A protein surface that mixes arginines, acidic side chains and a few greasy residues poses an awkward chemical problem. Its polar groups are already well served by water, so a binder must replace the hydrogen bonds it displaces while still finding something to pack against. The surface here belonged to a response regulator transcription factor from Gulosibacter, possibly a single domain of it, and the binder was a nanobody. All structures and outcomes below came from a structural model and remain plausible but untested predictions.

Target sequence: MARIDVVIADQHHLVRAGFSLILQSLDGVNVAEADSVDGAVELVAKHRPRLVLISVKLGERSGFELTRRIRQLGEPQPRILIMVGSRDGDVAELVTRSGADGTVAKYATPEEIVASVRGAVAA

Starting nanobody: QVQLVESGGGLVQAGGTLKLSCAASGSSLDKVAMAWYRQAPGKQRELVASIGSYGNTKYADSVKGRFTISKDNAENTLYLRMNSLKPEDTAVYYCKATFRTLFGDEDYWGQGTQVTVSS

Predicted complex (target, then binder):
Amino acid sequence: MARIDVVIADQHHLVRAGFSLILQSLDGVNVAEADSVDGAVELVAKHRPRLVLISVKLGERSGFELTRRIRQLGEPQPRILIMVGSRDGDVAELVTRSGADGTVAKYATPEEIVASVRGAVAA
Amino acid sequence: QVQLVESGGGLVQAGGTLKLSCAASGSSLDKVAMAWYRQAPGKQRELVASIGSYGNTKYADSVKGRFTISKDNAENTLYLRMNSLKPEDTAVYYCKATFRTLFGDEDYWGQGTQVTVSS
Repeated sequence: MARIDVVIADQHHLVRAGFSLILQSLDGVNVAEADSVDGAVELVAKHRPRLVLISVKLGERSGFELTRRIRQLGEPQPRILIMVGSRDGDVAELVTRSGADGTVAKYATPEEIVASVRGAVAA
Repeated sequence: QVQLVESGGGLVQAGGTLKLSCAASGSSLDKVAMAWYRQAPGKQRELVASIGSYGNTKYADSVKGRFTISKDNAENTLYLRMNSLKPEDTAVYYCKATFRTLFGDEDYWGQGTQVTVSS
């Protein structure tokens, strides 16, 4: 069974593809994608990735709902970064309440995305 | 470098109480999975209690209801409160911290503290 290190949950395929391409450029990183809350929970439960990137919105459902569900799965837990689009408001309080570890901007440069990922899993 | 130092062990009569501490230095324990293990003479090291990266706790059946694991991020210290101690709890108790990286786990162990429960 192939090891999945990162799960990316976003309904928009271009966002997922962009982040996946950037992260797969890191040696040895395997990425899986989900476009729904339920699909992402299934991937996390099955593969227990070390990092999950979650869009603020997943269709009509919330990325913070997904975060809370992942936190209920028990150990091992991933680090979770919320992917924030330019039109999302200030989400700092929601990030904290849901149990996410931080944010990454969807409009960030590839270098900024890599730095955010390395920072989230280095600790 | 991450270091874990256990303390609070000792000799206690059956039915007694001890509180173990595991002080960490070199890194914060915030959002770090931690656990207490114990090893009695001639036995394999076994999990006693764990506290997950986000607060979820688990206990071995043999200690449920008697032991409580907790973590104080401000003091950078893991605790194990042991009530109603029994002679079979006699062991060296070890603190463990697990840091998950993108490619693997980095485990750190303390040197252990002896707990001896006399009948």

Residues are numbered sequentially along each chain, not by an antibody scheme. Each step made one edit to the best design so far and was compared with it.

## Step 1: R to I at position 100

The nanobody's R100, in CDR3, hydrogen-bonded to the backbone of target R48 and Q77 and packed against R50 and P76, despite sharing a positive charge with R50. Changing it to isoleucine was predicted to weaken binding, and the edit was dropped. The model found no reliable placement for the variant. Isoleucine removes the charge clash, but its side chain cannot donate hydrogen bonds, which were probably worth more.

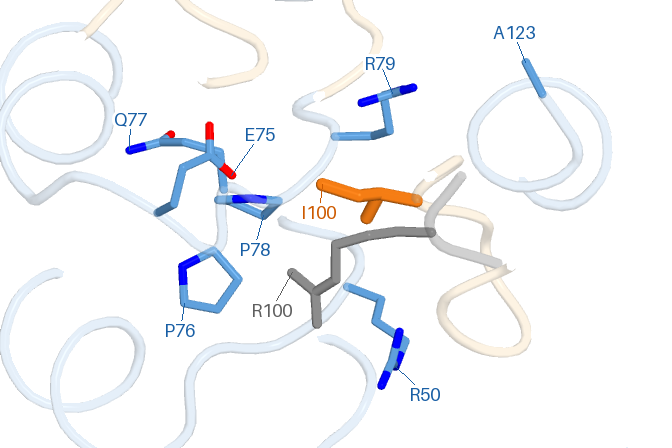
R to I at position 100, laid onto the earlier pose near target R50, P76 and Q77, with the old side chain gray, the new one orange and target residues blue. Dashes in these pictures mark polar contacts in a single prediction; the description keeps to bonds found in a majority of the models.

## Step 2: G to N at position 52

G52, in the nanobody's CDR2, only grazed target E75. The asparagine variant came out behind in the prediction and was set aside. With no dependable pose to inspect, the cause was uncertain, but a side chain here may have crowded the loop beside S53, whose backbone hydrogen-bonded to target E75.

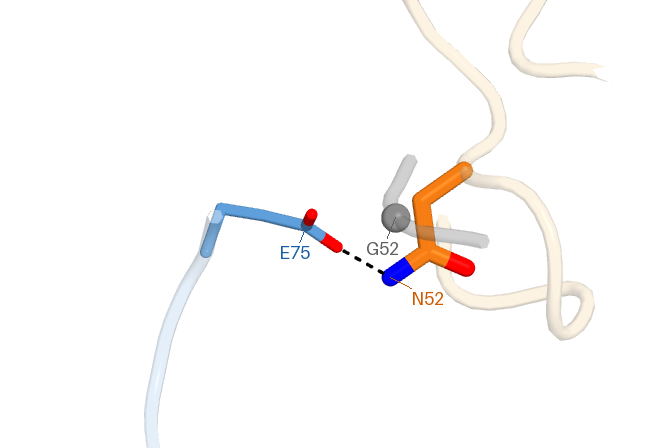
G to N at position 52, with target E75.

## Step 3: T to G at position 101

The nanobody's T101, in CDR3, used its backbone to hydrogen-bond with target R50. Glycine in its place was predicted to weaken binding, so threonine stayed. The resulting complex was poorly defined. Glycine retains the backbone atoms but is far more flexible, which suggests that the branched threonine helped hold them in position.

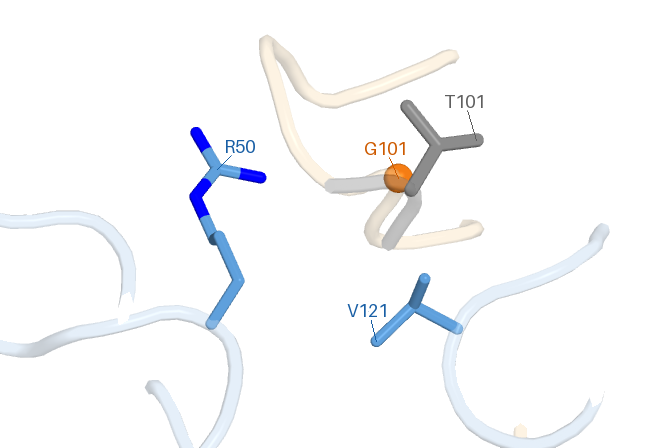
T to G at position 101, with target R50 and V121.

## Step 4: R to L at position 100

This edit put leucine in place of the nanobody arginine that reached the backbone of target R48 and Q77. The prediction put the variant behind, and it was discarded. No convincing pose emerged. Leucine branches farther from the backbone than isoleucine, so their shared lack of hydrogen-bond donors seemed a likelier cause than shape.

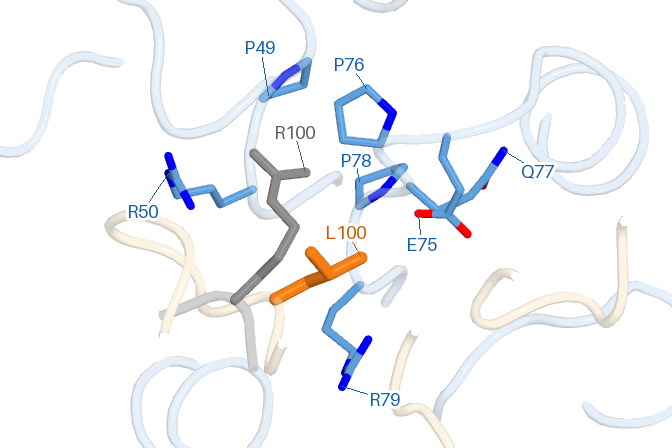
R to L at position 100, laid onto the earlier pose near target R50, P76 and Q77.

## Step 5: F to L at position 103

F103, in the nanobody's CDR3, rested against target V29. With leucine there, predicted binding was essentially unchanged, and the starting nanobody remained the best design so far. L103 also packed against V29, while the nanobody's R100 lost its hydrogen bond to the backbone of target R48. This hydrophobic contact apparently did not require an aromatic ring.

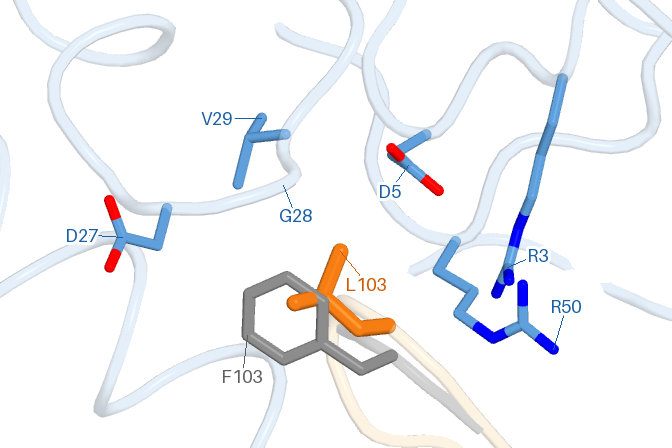
F to L at position 103, with target V29 and its surroundings, including R3, D5 and R50.

## Step 6: L to W at position 102

The nanobody's L102, also in CDR3, lay against target V29 and V121. Tryptophan here was predicted to strengthen binding, and the edit was carried forward.

W102 packed against target V6 and L51 on the strands, V117 on a helix, and D5, R50 and V121 in loops. Its backbone also hydrogen-bonded to target R3. Neither it nor the neighboring F103 now packed against V29. The broad indole ring probably covered a hydrophobic patch that leucine was too small to span, more than repaying that loss.

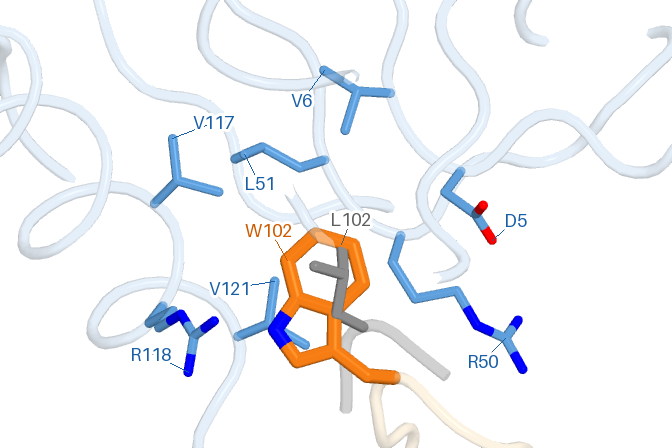
L to W at position 102, with target D5, V6, R50, L51, V117, R118 and V121.

## Step 7: E to Y at position 106

E106, late in the nanobody's CDR3, had no lasting contact with the target. The tyrosine variant came out ahead in the prediction and, carrying W102 as well, became the best design so far. Y106 made no lasting contact either, although the nanobody's T101 now packed against target A123. The contacts did not really explain the gain, and an indirect effect on the loop's shape was only a possibility.

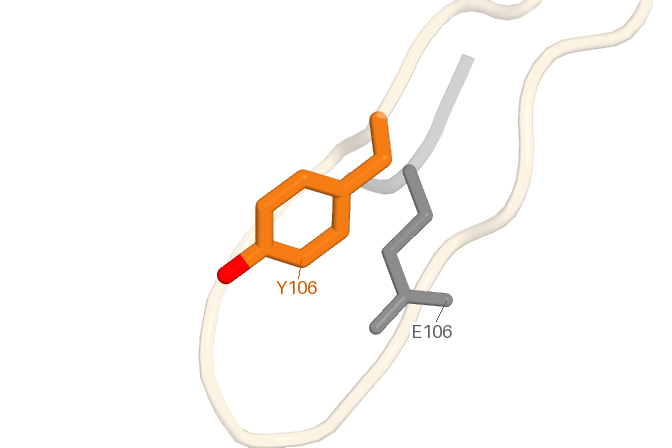
E to Y at position 106, with no target residue close enough to be drawn.

## Step 8: W to D at position 102

Aspartate replaced the nanobody tryptophan that covered target V6, L51, V117 and V121 and bordered D5 and R50. This was predicted to weaken binding greatly, and W102 was retained. The model could not dock the variant with confidence. A small carboxylate would leave the hydrophobic patch uncovered and put negative charge near target D5, costs that the nearby arginines apparently could not offset.

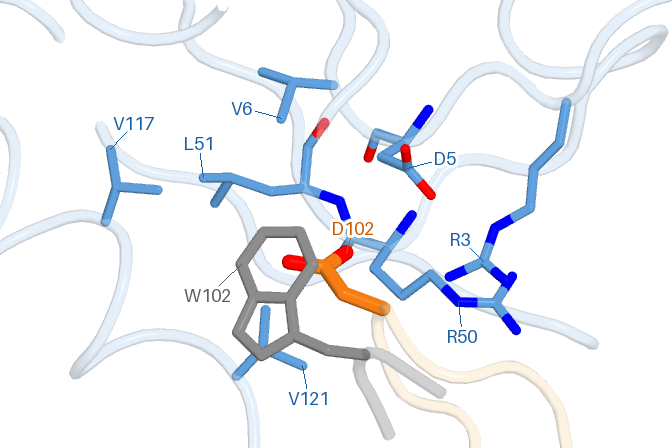
W to D at position 102, laid onto the earlier pose near target D5, V6, L51, V117 and V121.

## Step 9: Y to M at position 54

The nanobody's Y54, in CDR2, hydrogen-bonded to target R71, R79 and D101 and packed against R71, Q77 and D101. Methionine fell far behind in the prediction and was rejected. Its binding geometry was unresolved. Tyrosine offers a flat ring and a hydroxyl that can both donate and accept hydrogen bonds, and a flexible, largely nonpolar chain was probably a poor substitute among these charged residues.

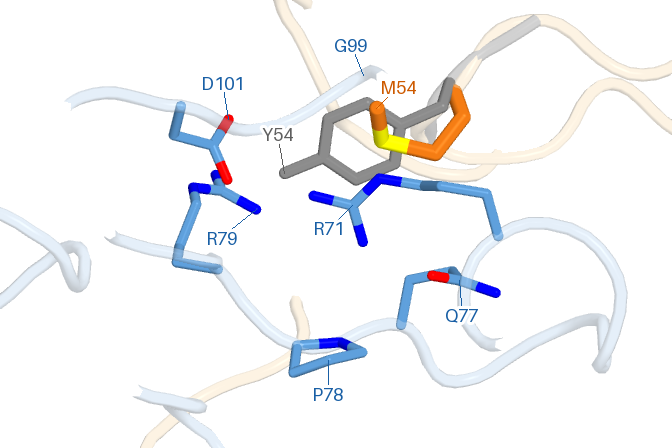
Y to M at position 54, laid onto the earlier pose near target R71, Q77, R79 and D101.

## Step 10: R to Q at position 100

By now the nanobody's R100 hydrogen-bonded to the backbone of target P49 as well as R48 and Q77. Exchanging it for glutamine was predicted to weaken binding sharply, so arginine stayed. No trustworthy pose was found. Glutamine can donate hydrogen bonds, so polarity alone seemed insufficient. The site probably needed the reach and charged, many-donor tip of arginine.

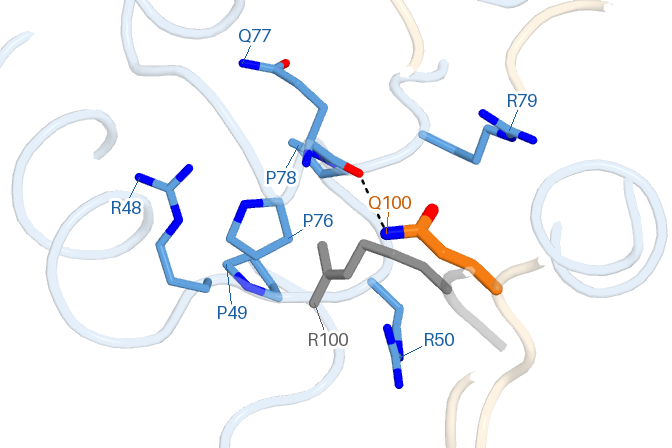
R to Q at position 100, with target R48, P49, R50, P76 and Q77.

## Step 11: D to R at position 105

D105, in the nanobody's CDR3, formed a salt bridge with target R50. Reversing its charge with arginine left the design far behind in the prediction, and the edit was not kept. The variant had no well-defined pose. An attraction had likely become a repulsion, and the aspartate may also have been easing the close approach of the nanobody's R100 to target R50.

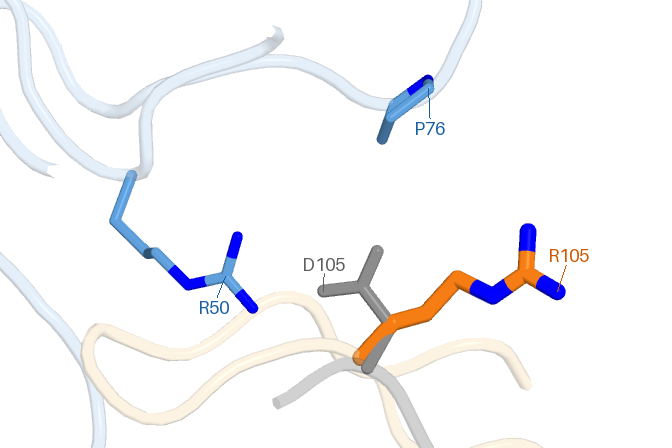
D to R at position 105, laid onto the earlier pose near target R50 and P76.

## Step 12: R to F at position 100

Phenylalanine replaced the nanobody's R100, which packed against target R50 and P76 alongside its hydrogen bonds to the target backbone. A large weakening of binding was predicted, and the best design so far stood. The model again failed to settle on a complex. A ring can stack on arginine or proline but offers backbone carbonyls no hydrogen bond, consistent with packing being the lesser part of this residue's job.

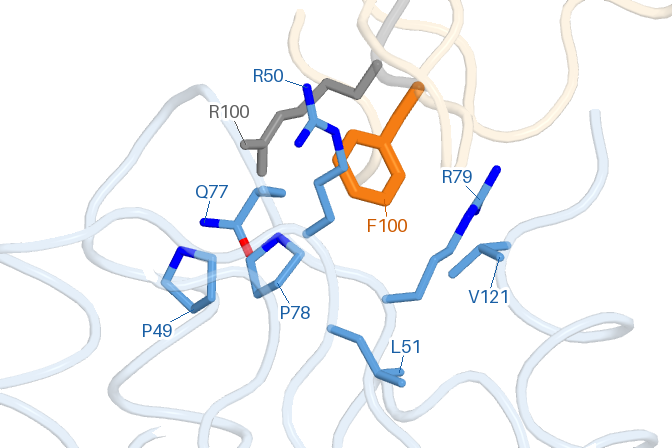
R to F at position 100, with target P49, R50, Q77, P78 and R79.

## Step 13: G to I at position 52

Isoleucine was placed at the nanobody's G52, which just brushed target E75. The variant came out far behind in the prediction and was abandoned. Its placement was too uncertain to show contacts. Since polar and nonpolar replacements had both fared poorly, the position probably lacked room or needed a backbone conformation that glycine adopts most easily.

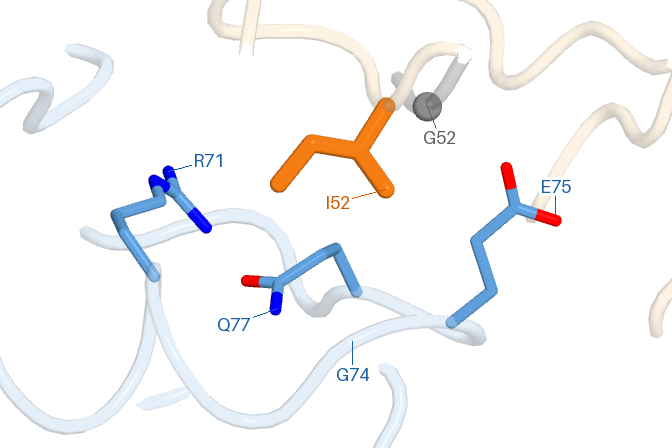
G to I at position 52, with target R71, G74, E75 and Q77.

## Step 14: K to H at position 31

The nanobody's K31, in CDR1, packed against target R79 and made a salt bridge with target D101. Histidine was predicted to weaken binding severely, so lysine remained. The model gave no credible arrangement for the pair of proteins. Histidine is shorter and mostly uncharged at neutral pH, so it probably could not maintain the salt bridge.

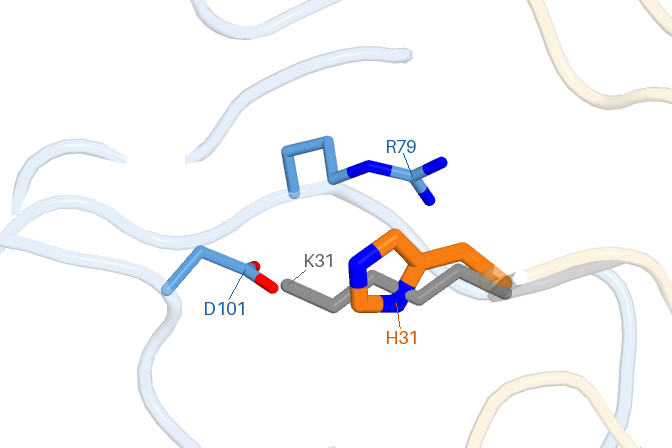
K to H at position 31, laid onto the earlier pose near target R79 and D101.

## Step 15: F to K at position 103

Since the arrival of W102, the nanobody's F103 had only skimmed target R3 and R50. Lysine here came out ahead in the prediction and was kept. K103 had no persistent target contact, and W102 stopped packing against target D5, so the contacts left the gain unexplained. Together with the neutral leucine edit, the result suggested that the ring was dispensable, and an exposed position may simply have suited a water-loving side chain.

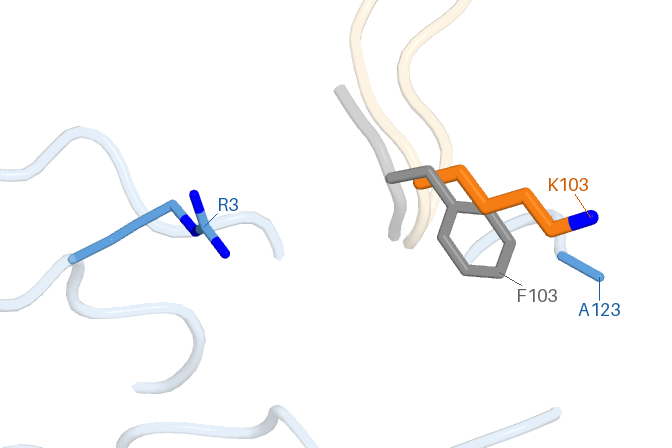
F to K at position 103, with target R3 and A123.

## What the predictions favored

The best design overall combined L to W at position 102, F to K at position 103 and E to Y at position 106. It came out far ahead of the starting nanobody in the prediction, with a confidently modelled interface.

Final nanobody: QVQLVESGGGLVQAGGTLKLSCAASGSSLDKVAMAWYRQAPGKQRELVASIGSYGNTKYADSVKGRFTISKDNAENTLYLRMNSLKPEDTAVYYCKATFRTWKGDYDYWGQGTQVTVSS

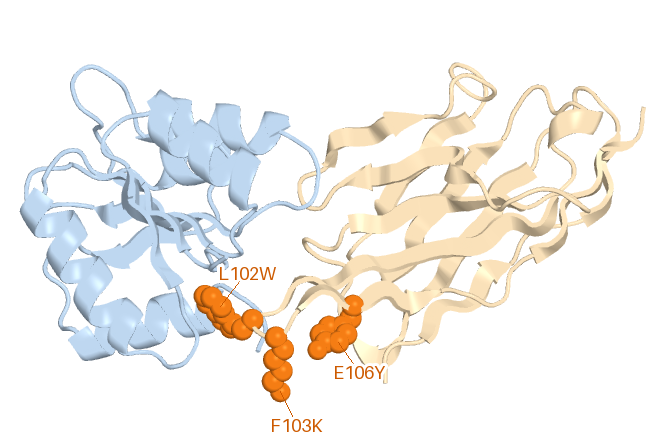
The whole final complex, with the target pale blue, the nanobody pale orange and the side chains that differ from the start as orange spheres.

The predictions favored a large aromatic side chain at nanobody position 102. In the final model, W102 covered target V6, L51, V117 and V121 and hydrogen-bonded to the backbone of R118, V121 and A122. Around this anchor they favored precise polar partners: R100 for the backbone of target R48, P49 and Q77, Y54 for target R71, R79 and D101, and K31 for target D101. They also preferred glycine at position 52, threonine over glycine at 101, and aspartate over arginine at 105, although the D105 salt bridge was not among the final contacts. Positions 103 and 106 did best with lysine and tyrosine, without steady contact with the target.

The edits to avoid, by these predictions, were those that put a small acid on the hydrophobic patch, added bulk at position 52, loosened the backbone at 101, placed more positive charge beside target R50, or traded a side chain with established hydrogen bonds or a salt bridge for one unable to reproduce them.